Our target is a thiol reductase thioredoxin from Burkholderiales: MGSQAVPALPASQDRAWWVVCFCAQWCGVCREFRDAFDALAQQQPALRMAWVDVEDDEDIVGDLDVETFPTILVAGEGRVRFFGPVLPQMAVLARMVAVLQAGKDEGEADAAAQALFQRVLGSR

And here is our starting design, a 68-residue minibinder: SRKEMREIAREIRREALEELRERGIKNAYVAVSPLREDEEEGAFFFALVFPDEDSGFEDYLLVVPYRN

In silico complex, binder last:
């Protein structure tokens, strides 16, 4: 009936969970963090992962004003749940996803953050 | 303003860390969301709280009301 489990095959990318990292090639911390980012993707293959270079992907980023990289965007079911600088550690990233997945999707994120996420989706 | 939002986020982080210290947890990482708005609930932030892994406390999300 209404409680029957349905196989979880994503029909669209806007219903999945996304983790997007914004970094730059010149950032040594970001280069080291890339391994952690890739490891999370291997551990949680249902996550959609994107790495955005602020210089190479300038049309996506726009005027991203961060003094410290990495900056992380986490979205669930098409809505931005977090956007901001984060410690470059795999444990923090994994814990952030878990906490956001367990929480309720309340409110609307800032329109600029939501628009940024839509540009990331469109680039894929 | 973004400067004002950063100052508020720092205050939220400080308060979360103080709450943990009162429970005997000396170290934690706190990440604060962008300002969010809901038609019924108004404006708020999420504070994502990650106590030290050795603390035995689970990670949690705190809803923090924003007032203009």
């Amino acid at each position: 009936m209404g409680s029957q489990a349905v196989p979880a095959l994503p029909a669209s990318q806007d219903r999945a969970w996304w983790v997007v990292c914004f970094c730059a090639q010149w950032c040594g911390v970001c280069r080291e963090f890339r391994d952690a980012f890739d490891a999370l993707a291997q551990q949680q293959p249902a996550l959609r992962m994107a790495w955005v270079d602020v210089e190479d992907d300038e049309d996506i980023v726009g005027d991203l004003d961060v003094e410290t990289f990495p900056t992380i965007l986490v979205a669930g079911e098409g809505r931005v749940r977090f956007f901001g600088p984060v410690l470059p550690q795999m444990a923090v990233l994994a814990r952030m996803v878990a906490v956001l997945q367990a929480g309720k999707d309340e409110g609307e994120a800032d329109a600029a953050a939501q628009a940024l996420f839509q540009r990331v989706l469109g680039s894929r | 303003s973004r400067k004002e939002m950063r100052e508020i986020a720092r205050e939220i982080r400080r308060e979360a860390l103080e709450e943990l210290r009162e429970r005997g947890i000396k170290n934690a990482y706190v990440a604060v969301s962008p300002l969010r708005e809901d038609e019924e609930e108004g404006a708020f932030f999420f504070a994502l709280v990650f106590p030290d892994e050795d603390s035995g406390f689970e990670d949690y999300l705190l809803v923090v009301p924003y007032r203009n």

Let's look at the site. The target offers a strand running from R81 to P85, with F82 and F83 in the middle, and a helix carrying hydrophobic V92, M96, V99 and L100 alongside positively charged R95. Loops around D65 and from E106 to D110 add acidic edges. The binder meets this surface with three strands, a loop and the start of a helix.

Every structure and effect we will discuss is predicted by computer; nothing here is a binding measurement. Each mutant is built on the best design so far, which we call the template.

## Mutant 1: F46V

We begin on the binder's second strand, where F46 only grazes the target's R81, K104 and E106. Relative to the template, F46V makes the design a better predicted binder. Valine brushes the target's R81 and F82, and binder R36 gains a salt bridge with target E108. Perhaps a compact, strand-friendly residue fits more easily than an underused ring. This becomes our template.

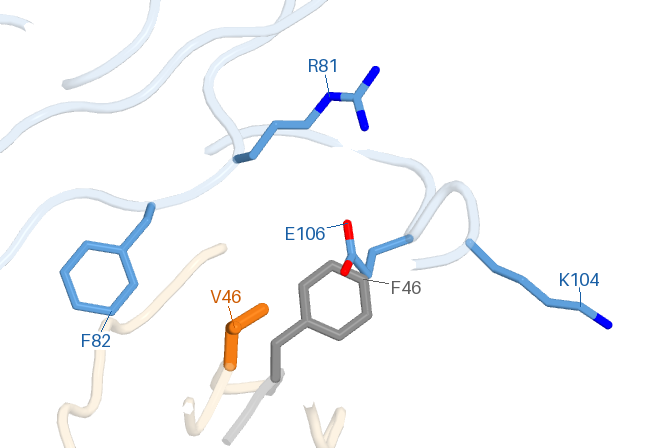
F46V beside target R81, F82, K104 and E106, with the old side chain gray, the new one orange and target residues blue. Here and below, any dashes link polar atoms that lie close in one sampled model; a bond that most other predictions lack is treated as absent in the text.

## Mutant 2: R36K

Now take that R36, on the first strand, paired with target E108. Provided R36K is present, the binder's grip is expected to stay about the same. Lysine only skims the target's E108 and D110, so the salt bridge seems dispensable. We keep the template.

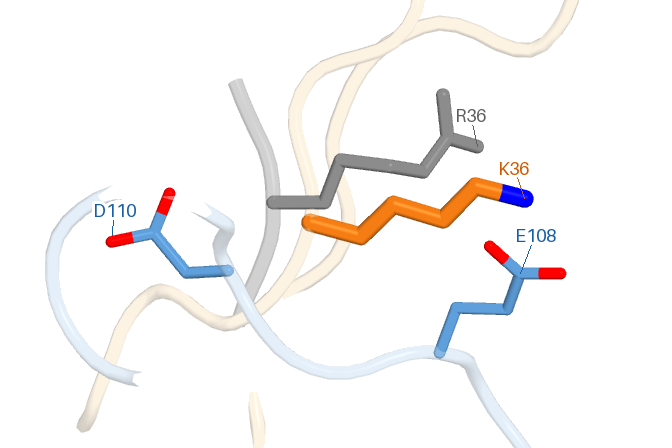
R36K beside target E108 and D110.

## Mutant 3: P34Y/L35M/F50D

In the binder's strands, P34 lightly touches target F83, L35 shares a backbone hydrogen bond with target D110, and F50 lies against the target's R95, M96 and V99. The P34Y/L35M/F50D mutant shows greatly reduced predicted binding, with no reliable placement on the target. Putting a charge against a largely hydrophobic patch is one plausible cause, though the three effects cannot be separated.

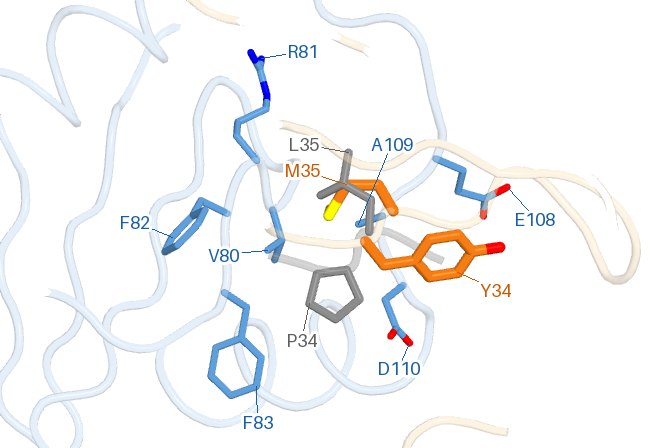
P34Y and L35M with target V80 to F83 and E108 to D110.

## Mutant 4: Y29W/D59Y

Y29, on the binder's first strand, rests against target L87 and V92 and hydrogen-bonds to the L87 backbone. D59, in a binder loop, forms a salt bridge with target R95 and contacts V99. Y29W/D59Y makes predicted binding much weaker, and the complex is too uncertain to read. Losing the hydroxyl at 29, losing the charge at 59 or adding bulk could each be responsible.

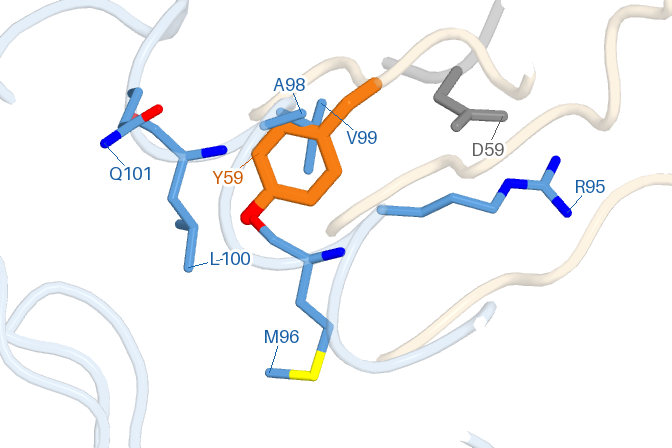
D59Y laid onto the template's pose, near target R95, M96 and V99.

## Mutant 5: F50L

Here we change only the second-strand F50, whose ring covers the target's R95, M96 and V99. The F50L mutant's predicted affinity sinks far below the template's, and no trustworthy arrangement emerges. Leucine is still hydrophobic but smaller, so this template may depend on the ring's broad contact with the helix.

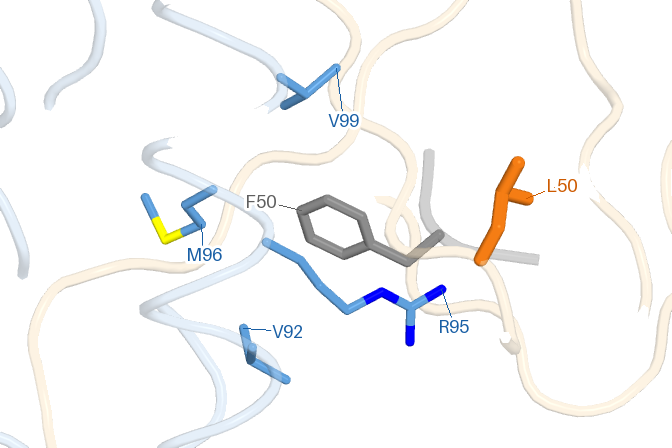
F50L laid onto the template's pose, near target V92, R95, M96 and V99.

## Mutant 6: R2K/E37L/D59E

The binder's helical R2 and first-strand E37 just reach target D65 and D110, respectively, while its D59 pairs with target R95 and contacts V99. Relative to the template, R2K/E37L/D59E gives a far poorer predicted binder, with no dependable contacts to inspect. The longer glutamate might disturb the salt bridge, but either companion mutation could matter too.

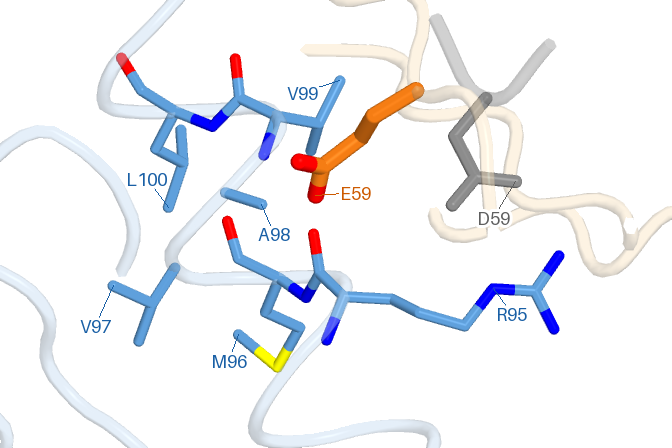
D59E laid onto the template's pose, near target R95 to L100.

## Mutant 7: A31S/E53W

A31, on the binder's first strand, sits against target F82, and its loop residue E53 forms a salt bridge with target R95. With A31S/E53W present, the binder's hold is expected to loosen sharply, and its position becomes uncertain. Serine brings polarity to an aromatic contact, and tryptophan replaces a charge with bulk; we cannot say which costs more.

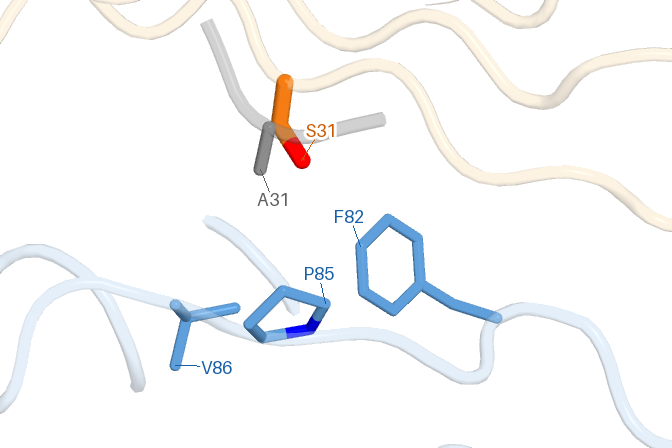
A31S laid onto the template's pose, near target F82, P85 and V86.

## Mutant 8: V32I/F50D

The binder's first-strand V32 hardly meets target F82, whereas its F50 leans on the target's R95, M96 and V99. The V32I/F50D mutant shows much reduced computed binding and no convincing docked position. Aspartate is again a suspect, since shielding its charge from water is costly, but again it does not come alone.

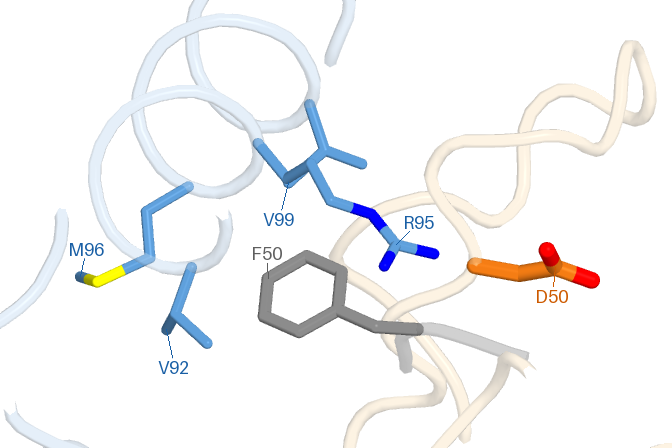
F50D laid onto the template's pose, near target V92, R95, M96 and V99.

## Mutant 9: R2Y

Back on the binder's helix, R2 makes only glancing contact with target D65. R2Y makes predicted binding stronger. Tyrosine settles against the target's D65, V66 and F83, probably supplying surface contact that the flexible arginine does not. Elsewhere, binder R6 trades a salt bridge with target E67 for contact with P85, and binder R36 switches from target E108 to D105. We carry R2Y forward.

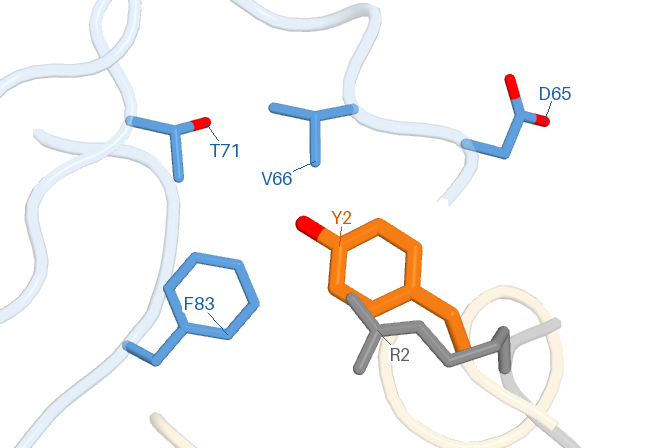
R2Y near target D65, V66, T71 and F83, with the old binder laid onto the new pose.

## Mutant 10: V46R/F50L

On the second strand, V46 brushes target R81 and F82, and F50 still covers target R95, M96 and V99. The V46R/F50L mutant's predicted affinity rises above the template's. Arginine hydrogen-bonds to the target's R81 backbone, while leucine keeps only the R95 contact.

Remember that F50L alone fares badly on the earlier template. The new hydrogen bond, the binder's Y2, or both may now make the ring unnecessary. Both mutations enter the template.

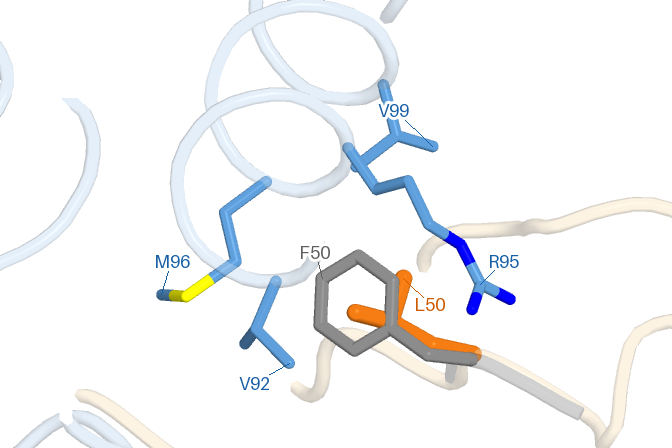
F50L beside target V92, R95, M96 and V99.

## Mutant 11: R36S/L50D

The binder's R36 now only skims target E106 and E108, and its L50 rests against target R95. Relative to the template, R36S/L50D makes a much poorer predicted binder, one that cannot be placed with confidence. Every mutant carrying aspartate at 50 shares this fate, which suggests that the position needs nonpolar contact.

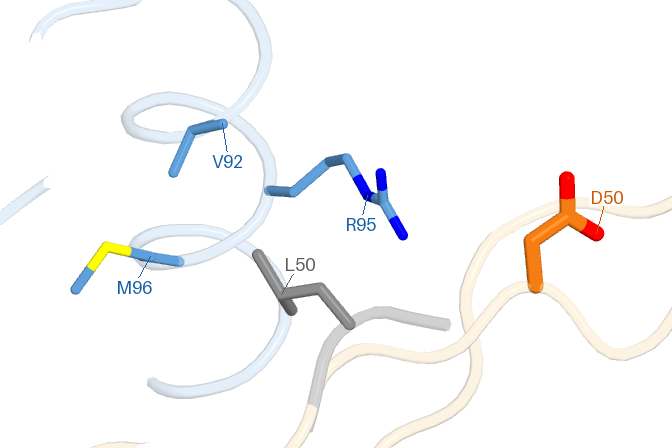
L50D laid onto the template's pose, near target V92, R95 and M96.

## Mutant 12: L35N

L35, on the first strand, lies against target E106 and bonds backbone to backbone with target D110. Once L35N is present, the modelled hold loosens greatly. Asparagine sits against D110, and the binder shifts: its Y2 loses target L64 and F83, and its R6 loses target P85. Despite new polar contacts elsewhere, leucine's hydrophobic bulk seems needed to keep the binder seated.

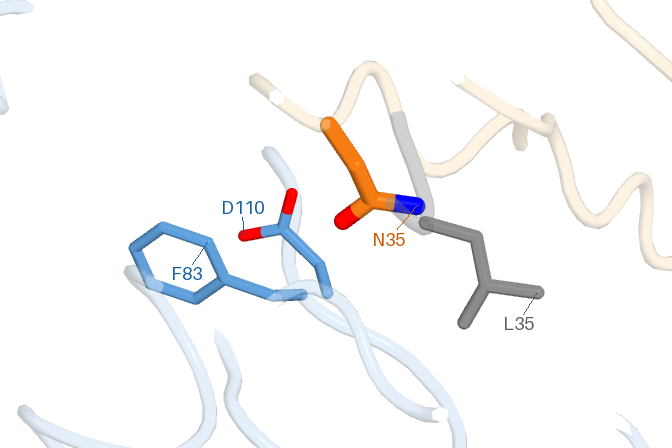
L35N near target F83 and D110, with the old binder laid onto the new pose.

## Mutant 13: A31T

We return to the binder's A31, against target F82. The A31T mutant shows essentially unchanged predicted binding. Threonine keeps that contact and adds a hydrogen bond to the target's P85 backbone, which may merely repay the cost of taking its hydroxyl out of water. Alanine stays.

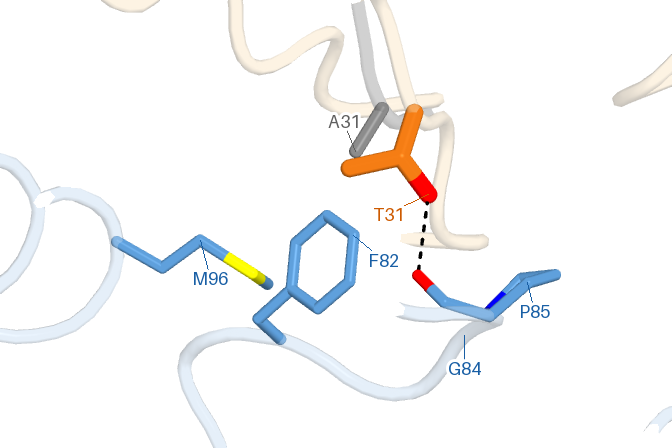
A31T beside target F82, G84, P85 and M96.

## Mutant 14: R46Y

The binder's R46 reaches from the second strand to hydrogen-bond with the target's R81 backbone. R46Y makes computed binding far weaker. Tyrosine lies against R81 without that bond. The lost bond, or an awkward fit for a rigid ring, could explain the drop.

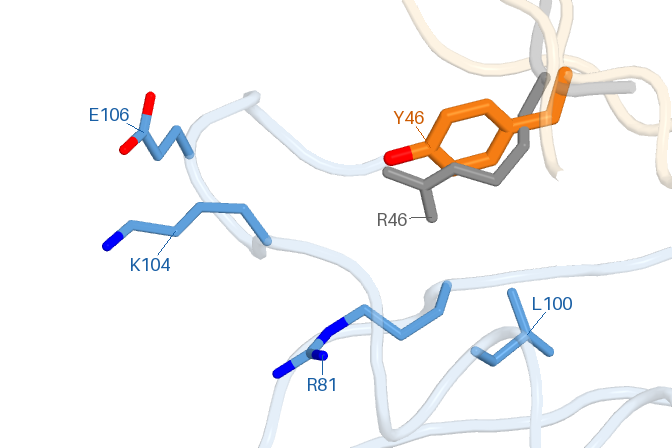
R46Y beside target R81, L100, K104 and E106.

## Mutant 15: R36K/E53R/Y60F

These binder residues all make marginal contacts: R36 with target E106 and E108, E53 with target R95, and third-strand Y60 with target V99. The R36K/E53R/Y60F mutant's predicted affinity climbs above the template's. K36 and F60 remain marginal, and R53 actually puts a positive charge near the target's R95, so the contacts do not explain the gain. We carry all three forward without crediting any one.

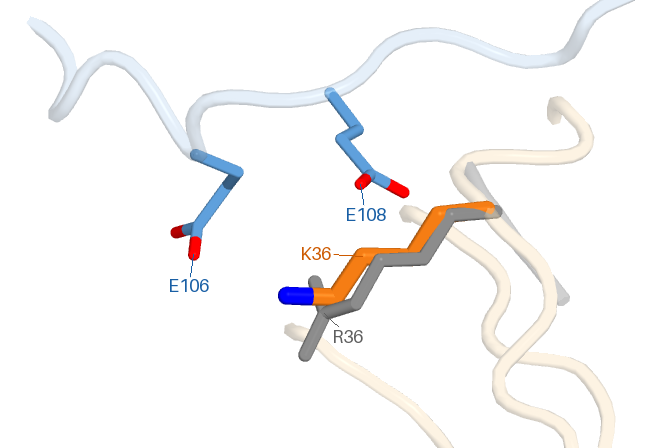
R36K beside target E106 and E108.

## Mutant 16: L50E

In this template, L50 nestles against the target's V92 and R95. Relative to the template, L50E yields a far poorer predicted binder. Glutamate does form a salt bridge with R95, but it loses V92 and the binder shifts, pulling its Y2 off target D65 and V66 and its R6 off target P85. A charge pair apparently cannot replace the nonpolar fit.

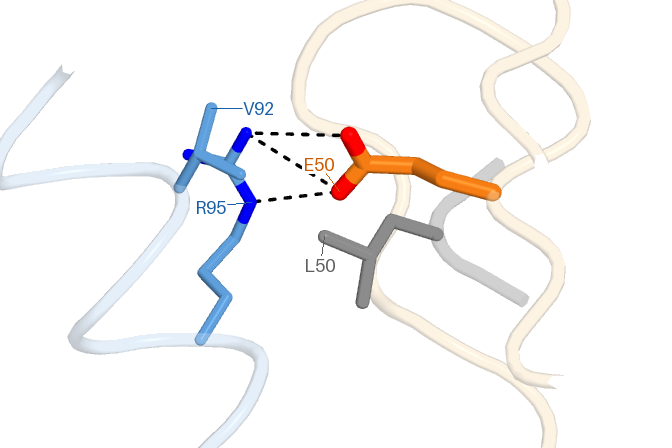
L50E beside target V92 and R95.

## Mutant 17: L61Y

On the third strand, L61 presses against target V99 and L100. With L61Y present, the binder's hold is expected to loosen. Tyrosine keeps V99, reaches target G103 and hydrogen-bonds to target E106 and the K104 backbone. But it gives up L100, and binder L48 loses V99, so the lost hydrophobic contact probably outweighs the new bonds. Leucine stays.

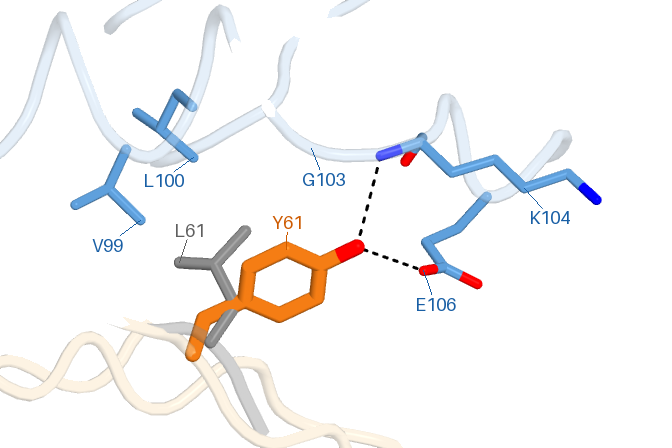
L61Y beside target V99, L100, G103, K104 and E106.

## What this target wants

The best design is mutant 15, predicted to bind far better than the start and differing from it by R2Y/R36K/F46R/F50L/E53R/Y60F: SYKEMREIAREIRREALEELRERGIKNAYVAVSPLKEDEEEGAFFRALVLPDRDSGFEDFLLVVPYRN

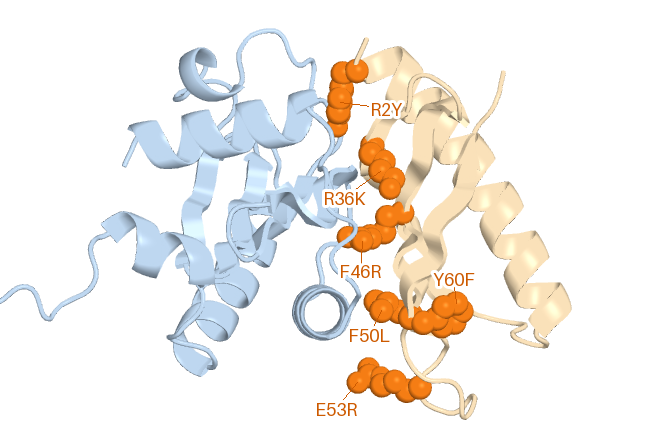
The final complex, with the target pale blue, the binder pale orange and side chains that differ from the start as orange spheres.

So what should you take away? The predictions favor a hydrophobic sheet face, with binder L48, L50 and L61 covering the target's helix and a small residue, alanine or threonine, at 31 against target F82. Around this center they favor tyrosine at 2 against the target's D65 loop and F83, leucine at 35 beside the acidic loop, and arginine at 46 reaching the target's R81 backbone. Binder Y29 and D59 keep their bonds to target L87 and R95, although neither is tested alone.

The predictions disfavor acidic residues at binder position 50, asparagine at 35, and tyrosine at 46 or 61. Leucine at 50 is favored only in the designs that also carry Y2 and R46. And on this surface, an extra hydrogen bond or salt bridge is not expected to help when it costs hydrophobic contact.